# Fitting an antibody Fv to a Pseudomonas DUF5334 protein

A surface that mixes oily side chains with charged ones is awkward to cover. Burying the oily parts is favorable, but every polar group stripped of water needs a new partner. That is the problem posed by the strands and loops of this target, a DUF5334 family protein from Pseudomonas.

Target sequence: MRGFFMGNRHPSESDAMRAALLFTLLLSGPALAWEGHDQQSKTNVDIDRGTMIKSGETIRFYDYAAGEYRNARIIAVSFRKGLMDIEVHDESSGQPRTLVMQR

Starting antibody Fv: VH: EVQLVQSGAEVKKPGESLKISCKGSGYTFTDYYIGWVRQMPGKGLEWMGDIHPGSSRTTYSEKFKVQVTISADKSISTAYLQWSSLKASDTAMYYCARLHNGGFDGDELYLDYWGQGTLVTVSS VL: DIVMTQTPLSLSVTPGQPASISCRSSQSLVDSGGNTYLHWYLQKPGQSPQLLIYKASNRFSGVPDRFSGSGSGTDFTLKISRVEAEDVGVYYCSQGYDRPYTFGQGTKVEIK

Predicted starting complex, target first:
């Protein structure tokens, strides 16, 4: 058998559920928050549940210290016991940050 | 299209140093972890550690962290596994593999592409 | 470290018959969002391991539909509905929940 990786996969059920959540937000309110903090400053951040988390993707997060949403490009994602580290380039500040998210 | 090509087989003596390589192509090398997996003769698979070339973040299994060094040179899309002093018990097949790390809420973590392996034989 | 235990360690199967491999983890592989970090790999004779099933039940691209995965929590199963000659090799379950990532002992599948 040649390799198993040969072709495209249509969007997962998670993709379909994300589309449904966006429609629901238009009718019922904002998506559920995924809570975390900046590793260095310890200030709180939120990411919307259902966000695509992958190196090279741009995501948005709410920065409680700045009081605003920010866009960030994901550099790397890693896991620790009970936690997820998302290393990003914060496009507002131009600074690298690590967002430590609850699993 | 994604390929991981490893350096060739090595025959070494105890006490010698060794650095084996894994060159990635067909994707953005700095976006994905490269992990190293050992397979001793007739045995199963053991994750040794990994590196993210874009951030240089490196993680080791405790079993291997004083025995090997994992590094990368992103300018040539190459990851390395290195011993300063080989032992006969280091005789094994060594694979590199790309860690898929993504998905909605970061839920996809698996080794999706594997190198062809590098056989290391250490004997007196 | 999360210990992965496979049973059986060896299987001899008549072509066209089903096969089933069990994998048990020493702790749950499911996060608070319901995501499962259990994966299956196949290492054919003389080849590198190849991803077969990810997240317990998702077939990787190019994997035939005779392969299926199921289970949750700590108990997982890989099934092959009709074993073919090309399915010979060693099957490994693996957890991607926490570093160090760990593998089961492997299940060798042969044709008899």
């Amino acid at each position: 058998m040649r390799g198993f990786f040969m072709g495209n996969r249509h969007p997962s059920e998670s993709d379909a559920m994300r589309a449904a959540l966006l429609f629901t937000l238009l009718l019922s309110g904002p998506a559920l928050a995924w809570e975390g903090h900046d590793q260095q400053s310890k200030t709180n951040v939120d990411i919307d549940r259902g966000t695509m988390i992958k190196s090279g993707e741009t995501i948005r997060f709410y920065d409680y210290a700045a009081g605003e949403y920010r866009n960030a490009r994901i550099i790397a994602v890693s896991f620790r016991k009970g936690l997820m580290d998302i290393e990003v380039h914060d496009e507002s500040s131009g600074q690298p940050r690590t967002l430590v998210m609850q699993r | 299209e994604v390929q991981l090509v490893q350096s060739g087989a090595e025959v070494k003596k105890p006490g010698e140093s060794l650095k084996i390589s894994c060159k990635g192509s067909g994707y953005t090398f700095t976006d994905y972890y490269i992990g190293w997996v050992r397979q001793m003769p007739g045995k199963g698979l053991e994750w040794m550690g990994d590196i993210h070339p874009g951030s240089s973040r490196t993680t080791y299994s405790e079993k291997f962290k004083v025995q090997v060094t994992i590094s990368a040179d992103k300018s040539i899309s190459t990851a390395y596994l290195q011993w300063s002093s080989l032992k006969a018990s280091d005789t094994a097949m060594y694979y590199c593999a790309r860690l898929h790390n993504g998905g909605f809420d970061g839920d996809e973590l698996y080794l999706d592409y594997w190198g062809q392996g590098t056989l290391v034989t250490v004997s007196s | 470290d999360i210990v992965m235990t496979q049973t059986p360690l060896s299987l001899s199967v008549t072509p066209g018959q089903p096969a089933s491999i069990s994998c048990r983890s020493s702790q749950s592989l499911v996060d608070s969002g319901g995501n499962t970090y259990l994966h299956w790999y196949l290492q054919k004779p003389g080849q590198s391991p190849q991803l077969l099933i990810y997240k317990a039940s998702n077939r990787f691209s190019g994997v035939p539909d005779r392969f299926s995965g199921s289970g949750s929590g700590t108990d997982f199963t890989l099934k092959i509905s009709r074993v073919e000659a090309e399915d010979v090799g060693v099957y490994y379950c693996s957890q991607g929940y926490d570093r160090p990532y760990t593998f089961g002992q492997g299940t060798k599948v042969e044709i008899k």

Every structure and binding effect described here is computed rather than measured. Binder residues carry H: for the heavy chain or L: for the light chain, target residues have no prefix, and numbering is sequential along each chain. Each trial is compared with the parent sequence, meaning the best design so far. The starting design has no reliably predicted position on the target.

## Trial 1: H:Y33F

The predicted call for H:Y33F is that binding is down. The replacement removes a hydroxyl from CDR-H1 and keeps the ring. Neither version docks convincingly, so the loss cannot be traced to a contact. The tyrosine stays.

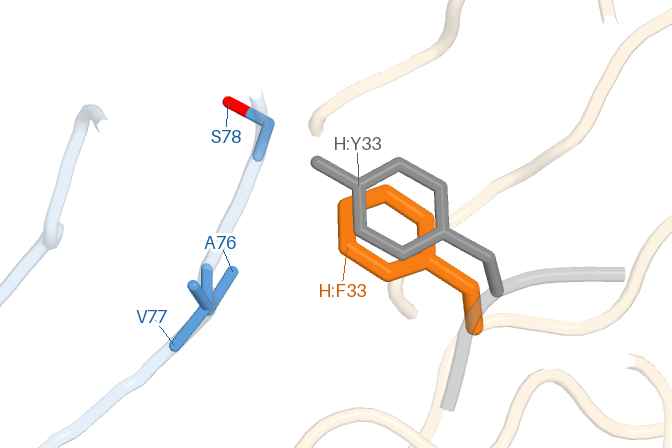
H:Y33F near target A76, V77 and S78, with the old side chain in gray, the new one in orange and the target residues in blue. Throughout, dashed lines are the polar contacts of just the one model drawn; the description keeps to bonds found in a majority of the models.

## Trial 2: H:G106V/L:D98G

If H:G106V/L:D98G is tested, it is expected to come out behind the parent sequence. Valine restricts the CDR-H3 backbone, while glycine loosens CDR-L3 and removes a negative charge. With no dependable complex to inspect, the cause remains open, and both are dropped.

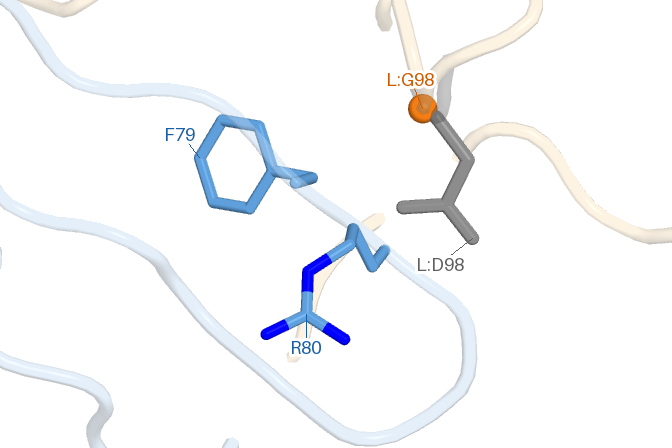
L:D98G with target F79 and R80, the old binder superposed on the new pose.

## Trial 3: H:Y32K/H:D105E

Carrying H:Y32K/H:D105E, the binder is predicted to attach less firmly. CDR-H1 trades a ring for a positive charge, and an acid in CDR-H3 grows by one carbon. The placement is still too uncertain to explain the result, and neither is kept.

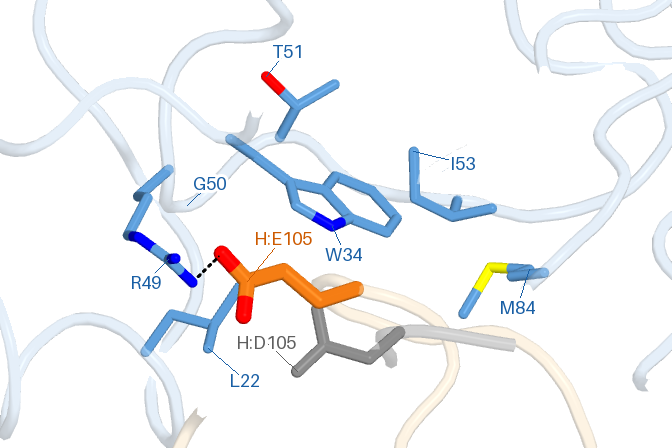
H:D105E with target L22, W34, R49, G50, T51, I53 and M84.

## Trial 4: L:Y54V/L:F60N

Per the model, L:Y54V/L:F60N probably does little to affinity. Aromatic rings disappear from the light framework and CDR-L2, and the binder still has no settled position. The parent sequence stands.

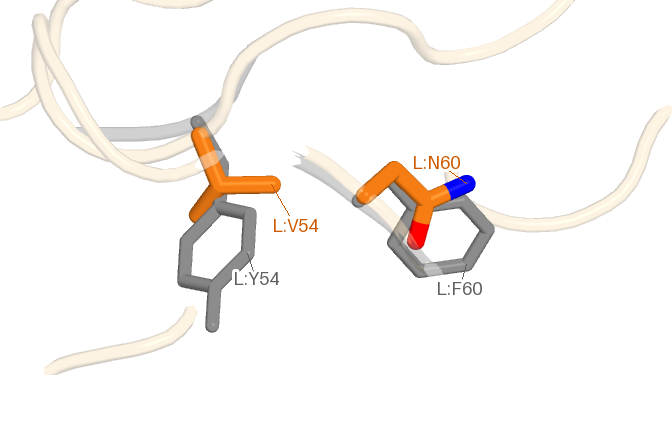
L:Y54V/L:F60N, the old binder superposed on the new pose, with no target residue near enough to draw.

## Trial 5: H:D31T

With H:D31T, predicted affinity is roughly retained. A small neutral side chain replaces an acid in CDR-H1 without resolving where the binder sits, and it is not carried forward.

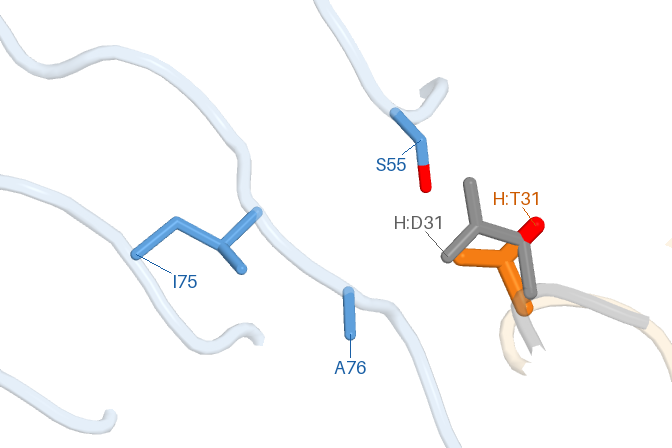
H:D31T with target S55, I75 and A76, the old binder superposed on the new pose.

## Trial 6: H:D105W/L:Y97E

Here is the call for H:D105W/L:Y97E: computed binding is down. CDR-H3 swaps an acid for a large aromatic, and CDR-L3 does the reverse. There are no trustworthy contacts to account for the loss, and the starting design remains the parent sequence.

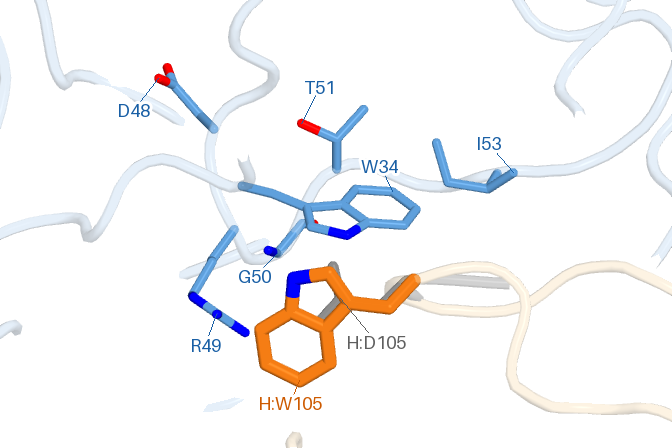
H:D105W with target W34, D48, R49, G50, T51 and I53.

## Trial 7: H:L109N/L:R99Q

If H:L109N/L:R99Q is tested, it is predicted to come out far ahead of the parent sequence. The binder now takes up a well-defined position. H:N109 in CDR-H3 rests against target F79, a strand residue, and L:Q99 in CDR-L3 grazes the same residue.

Target R80, K81 and R103 make this a basic neighborhood, so removing a binder arginine may relieve repulsion. Asparagine may also fit beside F79 more easily than the bulkier leucine. Neither replacement is tried alone, so the credit cannot be divided. Both are carried forward.

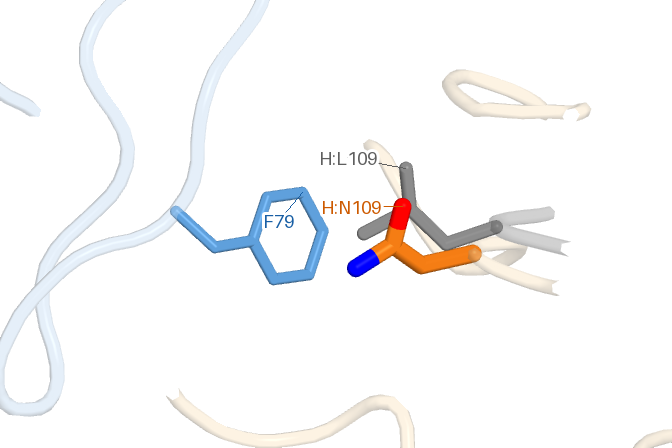
H:L109N beside target F79.

## Trial 8: H:Y33I/L:D98Q

Carrying H:Y33I/L:D98Q, the binder is expected to attach far less firmly. H:Y33 lies against target V77 and hydrogen-bonds to its backbone, whereas isoleucine has no hydroxyl and hardly reaches V77.

In CDR-L3, L:D98 hydrogen-bonds to the backbone of K81 and G82 and forms a salt bridge with R103. Glutamine keeps only the packing against K81. Both replacements give up polar contacts, so either could be responsible, and both are discarded.

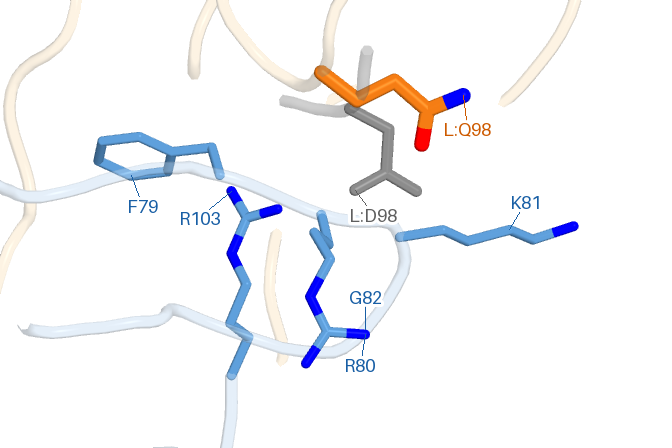
L:D98Q with target F79, R80, K81, G82 and R103.

## Trial 9: L:G33Y

Per the model, L:G33Y probably leaves affinity about where it is. The CDR-L1 glycine has no lasting contact, while tyrosine packs against target W34, R49 and R103. Elsewhere, the H:D31 backbone gains a hydrogen bond to S55, and L:S32 loses its main-chain bond with R103. The gains and the loss may offset each other, so a larger contact area is not automatically useful. Glycine stays.

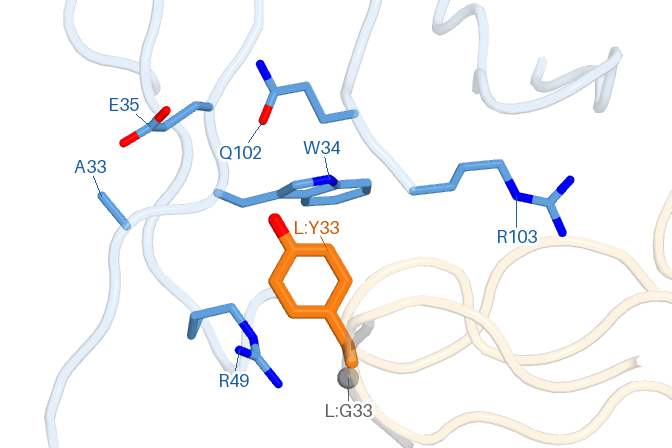
L:G33Y with target A33, W34, E35, R49, Q102 and R103.

## Trial 10: H:Y32D/H:N101Q

With H:Y32D/H:N101Q, predicted affinity improves over the parent sequence. H:Y32 in CDR-H1 only brushes target K54, but aspartate forms a salt bridge with it. In CDR-H3, H:N101 hydrogen-bonds to the V77 backbone, while the longer glutamine bonds to the I53 backbone and packs against V77.

The surroundings adjust too. H:F104 gains packing against G50, and H:D105 trades a bond to the T51 backbone for a salt bridge with R49. H:D31 loses its packing against S55, and H:R57 its salt bridge with D85. Charge pairing and extra reach are both plausible contributors, though the trial cannot separate them. Both replacements join the parent sequence.

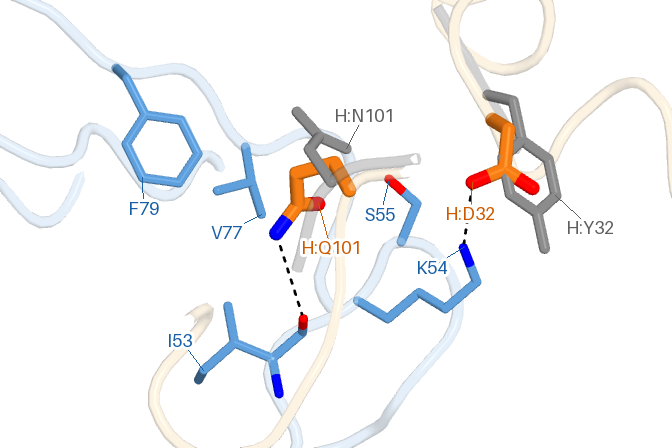
H:Y32D/H:N101Q with target I53, K54, S55, V77 and F79.

## Trial 11: L:Y97F/L:Y101E

The call for L:Y97F/L:Y101E is that modelled binding is essentially flat. In CDR-L3, L:F97 preserves the packing and hydrogen bond with target R103, which makes sense because that bond uses the binder's backbone. L:Y101 only skims F79, and glutamate makes no stable contact, so there seems little to lose there. The H:D105 salt bridge with R49 also goes, with no evident net cost. Neither replacement is adopted.

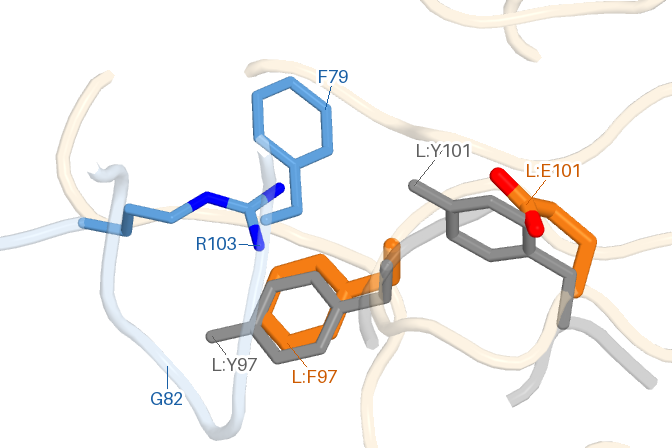
L:Y97F/L:Y101E with target F79, G82 and R103.

## Trial 12: H:R57H/H:G102Y

If H:R57H/H:G102Y is tested, it is expected to fall far behind the parent sequence. H:R57 in CDR-H2 forms a salt bridge with target E87, while the shorter, mostly neutral histidine just packs against A76. In CDR-H3, H:G102 lightly touches I53 and K54, and tyrosine lies against M52 and K54.

Around them, H:Q101 swaps its packing against V77 for a bond to that residue's backbone, and H:H52 loses its bond to S55. H:D31 gains packing against K54, and H:D105 a bond to the T51 backbone. The lost charge pair, a loop displaced by the new ring, or both could explain the drop. The parent sequence stands.

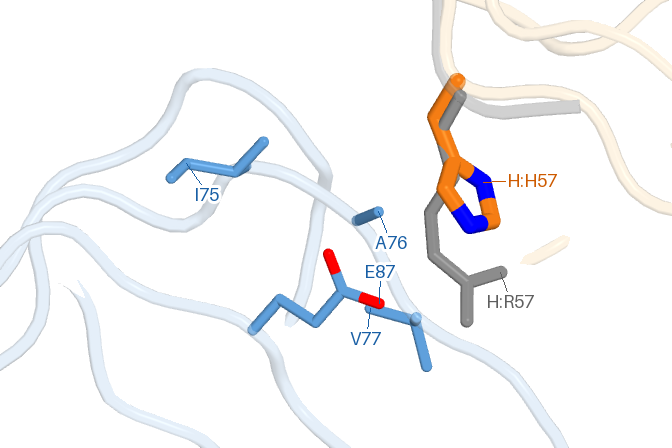
H:R57H with target I75, A76, V77 and E87, the old binder superposed on the new pose.

## Trial 13: H:H52L

Carrying H:H52L, the binder is predicted to attach more firmly. The CDR-H2 histidine hydrogen-bonds to target S55, and leucine gives that up to pack against S55 and A76. The H:D31 backbone also gains a bond to K54, and L:Q99 forms a main-chain bond with F79.

Here a single replacement earns the credit. A hydrogen bond to serine may be worth little when water can supply the same thing, and leucine probably seats the binder better against these small side chains. It is carried forward.

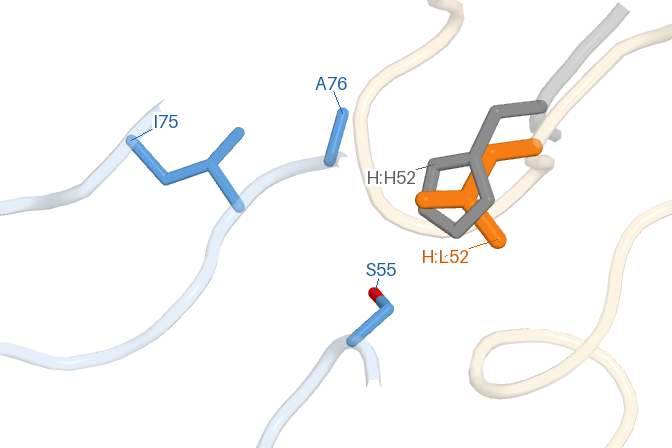
H:H52L with target S55, I75 and A76.

## Trial 14: L:D98Y

Per the model, L:D98Y probably lowers affinity. Tyrosine still packs against target R80 and K81 but lacks the aspartate's hydrogen bond to the K81 backbone.

The effects reach the heavy chain, where H:D31 and H:D32 lose their polar contacts with K54, and H:Q101 its bond to I53. New contacts from H:Y33 to V77, H:D105 to T51 and L:S32 to R103 apparently do not compensate. This suggests that the whole binder shifts. Aspartate stays.

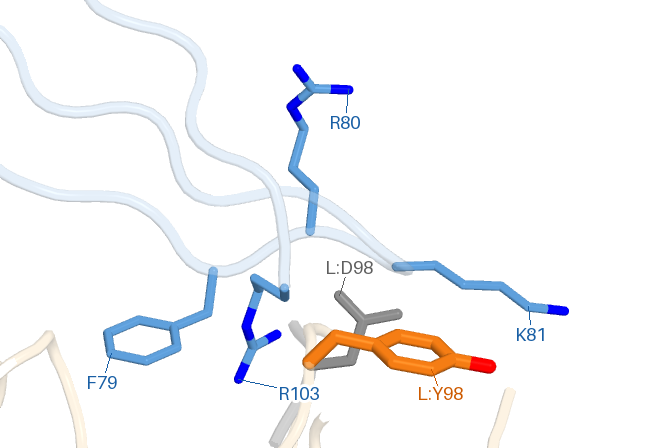
L:D98Y with target F79, R80, K81 and R103.

## Trial 15: L:S32T

With L:S32T, computed affinity is about the same as for the parent sequence. The CDR-L1 serine grazes target R49 and R103, and threonine, with its extra methyl, packs against R103. Such a small addition against a flexible side chain probably buys little, and serine is retained.

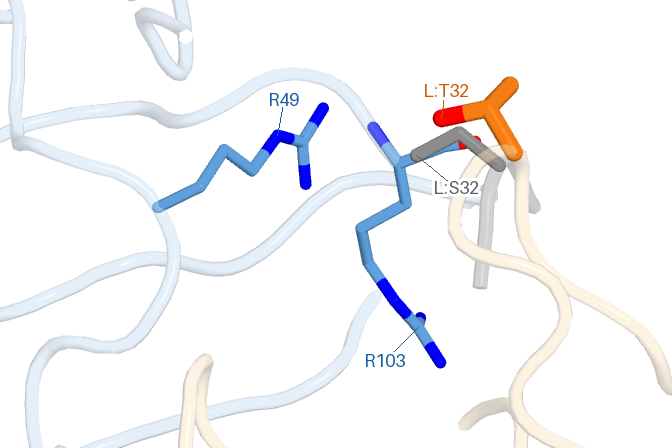
L:S32T with target R49 and R103.

## Trial 16: H:G103T/L:D98N

Here is the call for H:G103T/L:D98N: predicted binding is sharply down. The binder can no longer be placed with confidence. In the parent sequence, H:G103 in CDR-H3 pairs main chain to main chain with target I53, a close approach that branched threonine may obstruct. L:D98 packs against R80 and K81 and bonds to the K81 backbone, and asparagine keeps its size but removes its charge. Either replacement could do the damage, and neither is kept.

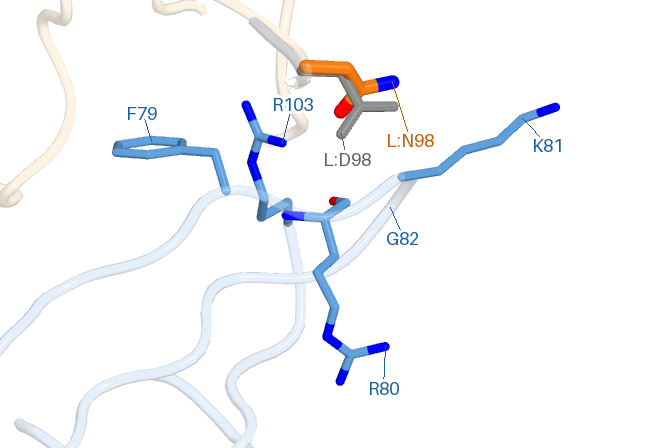
L:D98N with target F79, R80, K81, G82 and R103, the variant superposed on the earlier design's pose.

## Trial 17: L:D98Q

If L:D98Q is tested alone, it is predicted to come out far behind the parent sequence. Glutamine keeps the packing against target K81, loses it against R80, and bonds to the backbone of G82 instead of K81. H:D31 and H:D32 again lose their polar contacts with K54, and H:L52 comes off S55, although H:D105 gains a bond to T51 and H:D107 packs against F79.

This replacement could therefore account for much of the loss in trial 8, though the parent sequence differs. A short, negative side chain seems best suited to this basic loop, and aspartate stays.

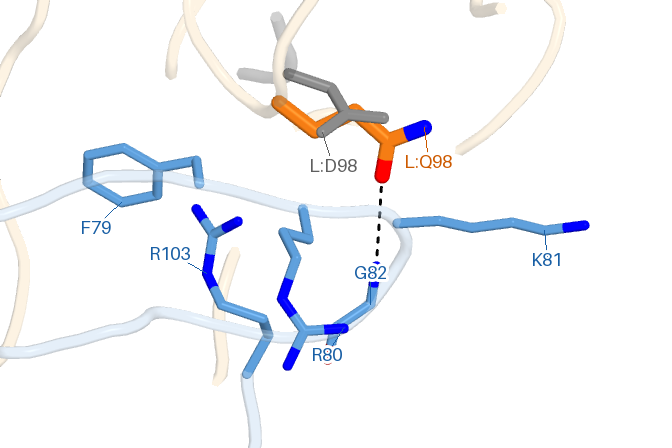
L:D98Q with target F79, R80, K81, G82 and R103.

## The resulting design: H:Y32D/H:H52L/H:N101Q/H:L109N/L:R99Q

The best design overall comes from trial 13 and includes the replacements from trials 7 and 10. It is predicted to bind far better than the start, with a confidently modelled interface.

Final sequence: VH: EVQLVQSGAEVKKPGESLKISCKGSGYTFTDDYIGWVRQMPGKGLEWMGDILPGSSRTTYSEKFKVQVTISADKSISTAYLQWSSLKASDTAMYYCARLHQGGFDGDENYLDYWGQGTLVTVSS VL: DIVMTQTPLSLSVTPGQPASISCRSSQSLVDSGGNTYLHWYLQKPGQSPQLLIYKASNRFSGVPDRFSGSGSGTDFTLKISRVEAEDVGVYYCSQGYDQPYTFGQGTKVEIK

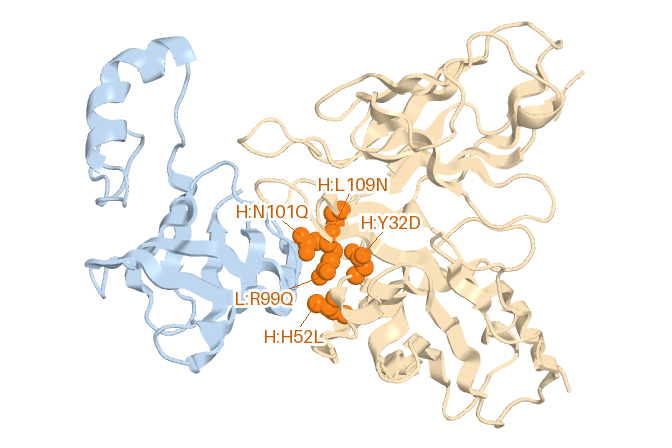
The whole final complex, with the target in pale blue, the binder in pale orange and the side chains that differ from the start as orange spheres.

## What this target wants from a binder

Around target F79, the predictions favor the neutral amides H:N109 and L:Q99 as a pair, with L:Y37 and H:Q101 adding packing. Nearby, they favor leucine over histidine at H:52, against S55 and A76. They also support keeping H:Y33, which bonds to the V77 backbone, and the long, positive H:R57 opposite E87, although that arginine is only replaced as part of a pair.

Along the target loop from R49 to S55, the favored combination is an acid at H:32 facing K54 and glutamine at H:101 reaching the I53 backbone. H:G103 and H:D105 pair with the target's main chain, the H:D31 backbone bonds to K54, and H:F104 covers G50 and M52. At the basic patch of R80, K81 and R103, the predictions favor aspartate at L:98, while tyrosine or phenylalanine can serve at L:97.

The clearest thing to avoid is replacing L:D98, since every variant that does so is predicted to bind worse. Adding bulk at H:G102 or H:G103 also looks risky, though that evidence comes from paired replacements. Extra packing from CDR-L1 brings no clear gain, so the predictions favor preserving matched charges and close backbone contacts over simply covering more surface.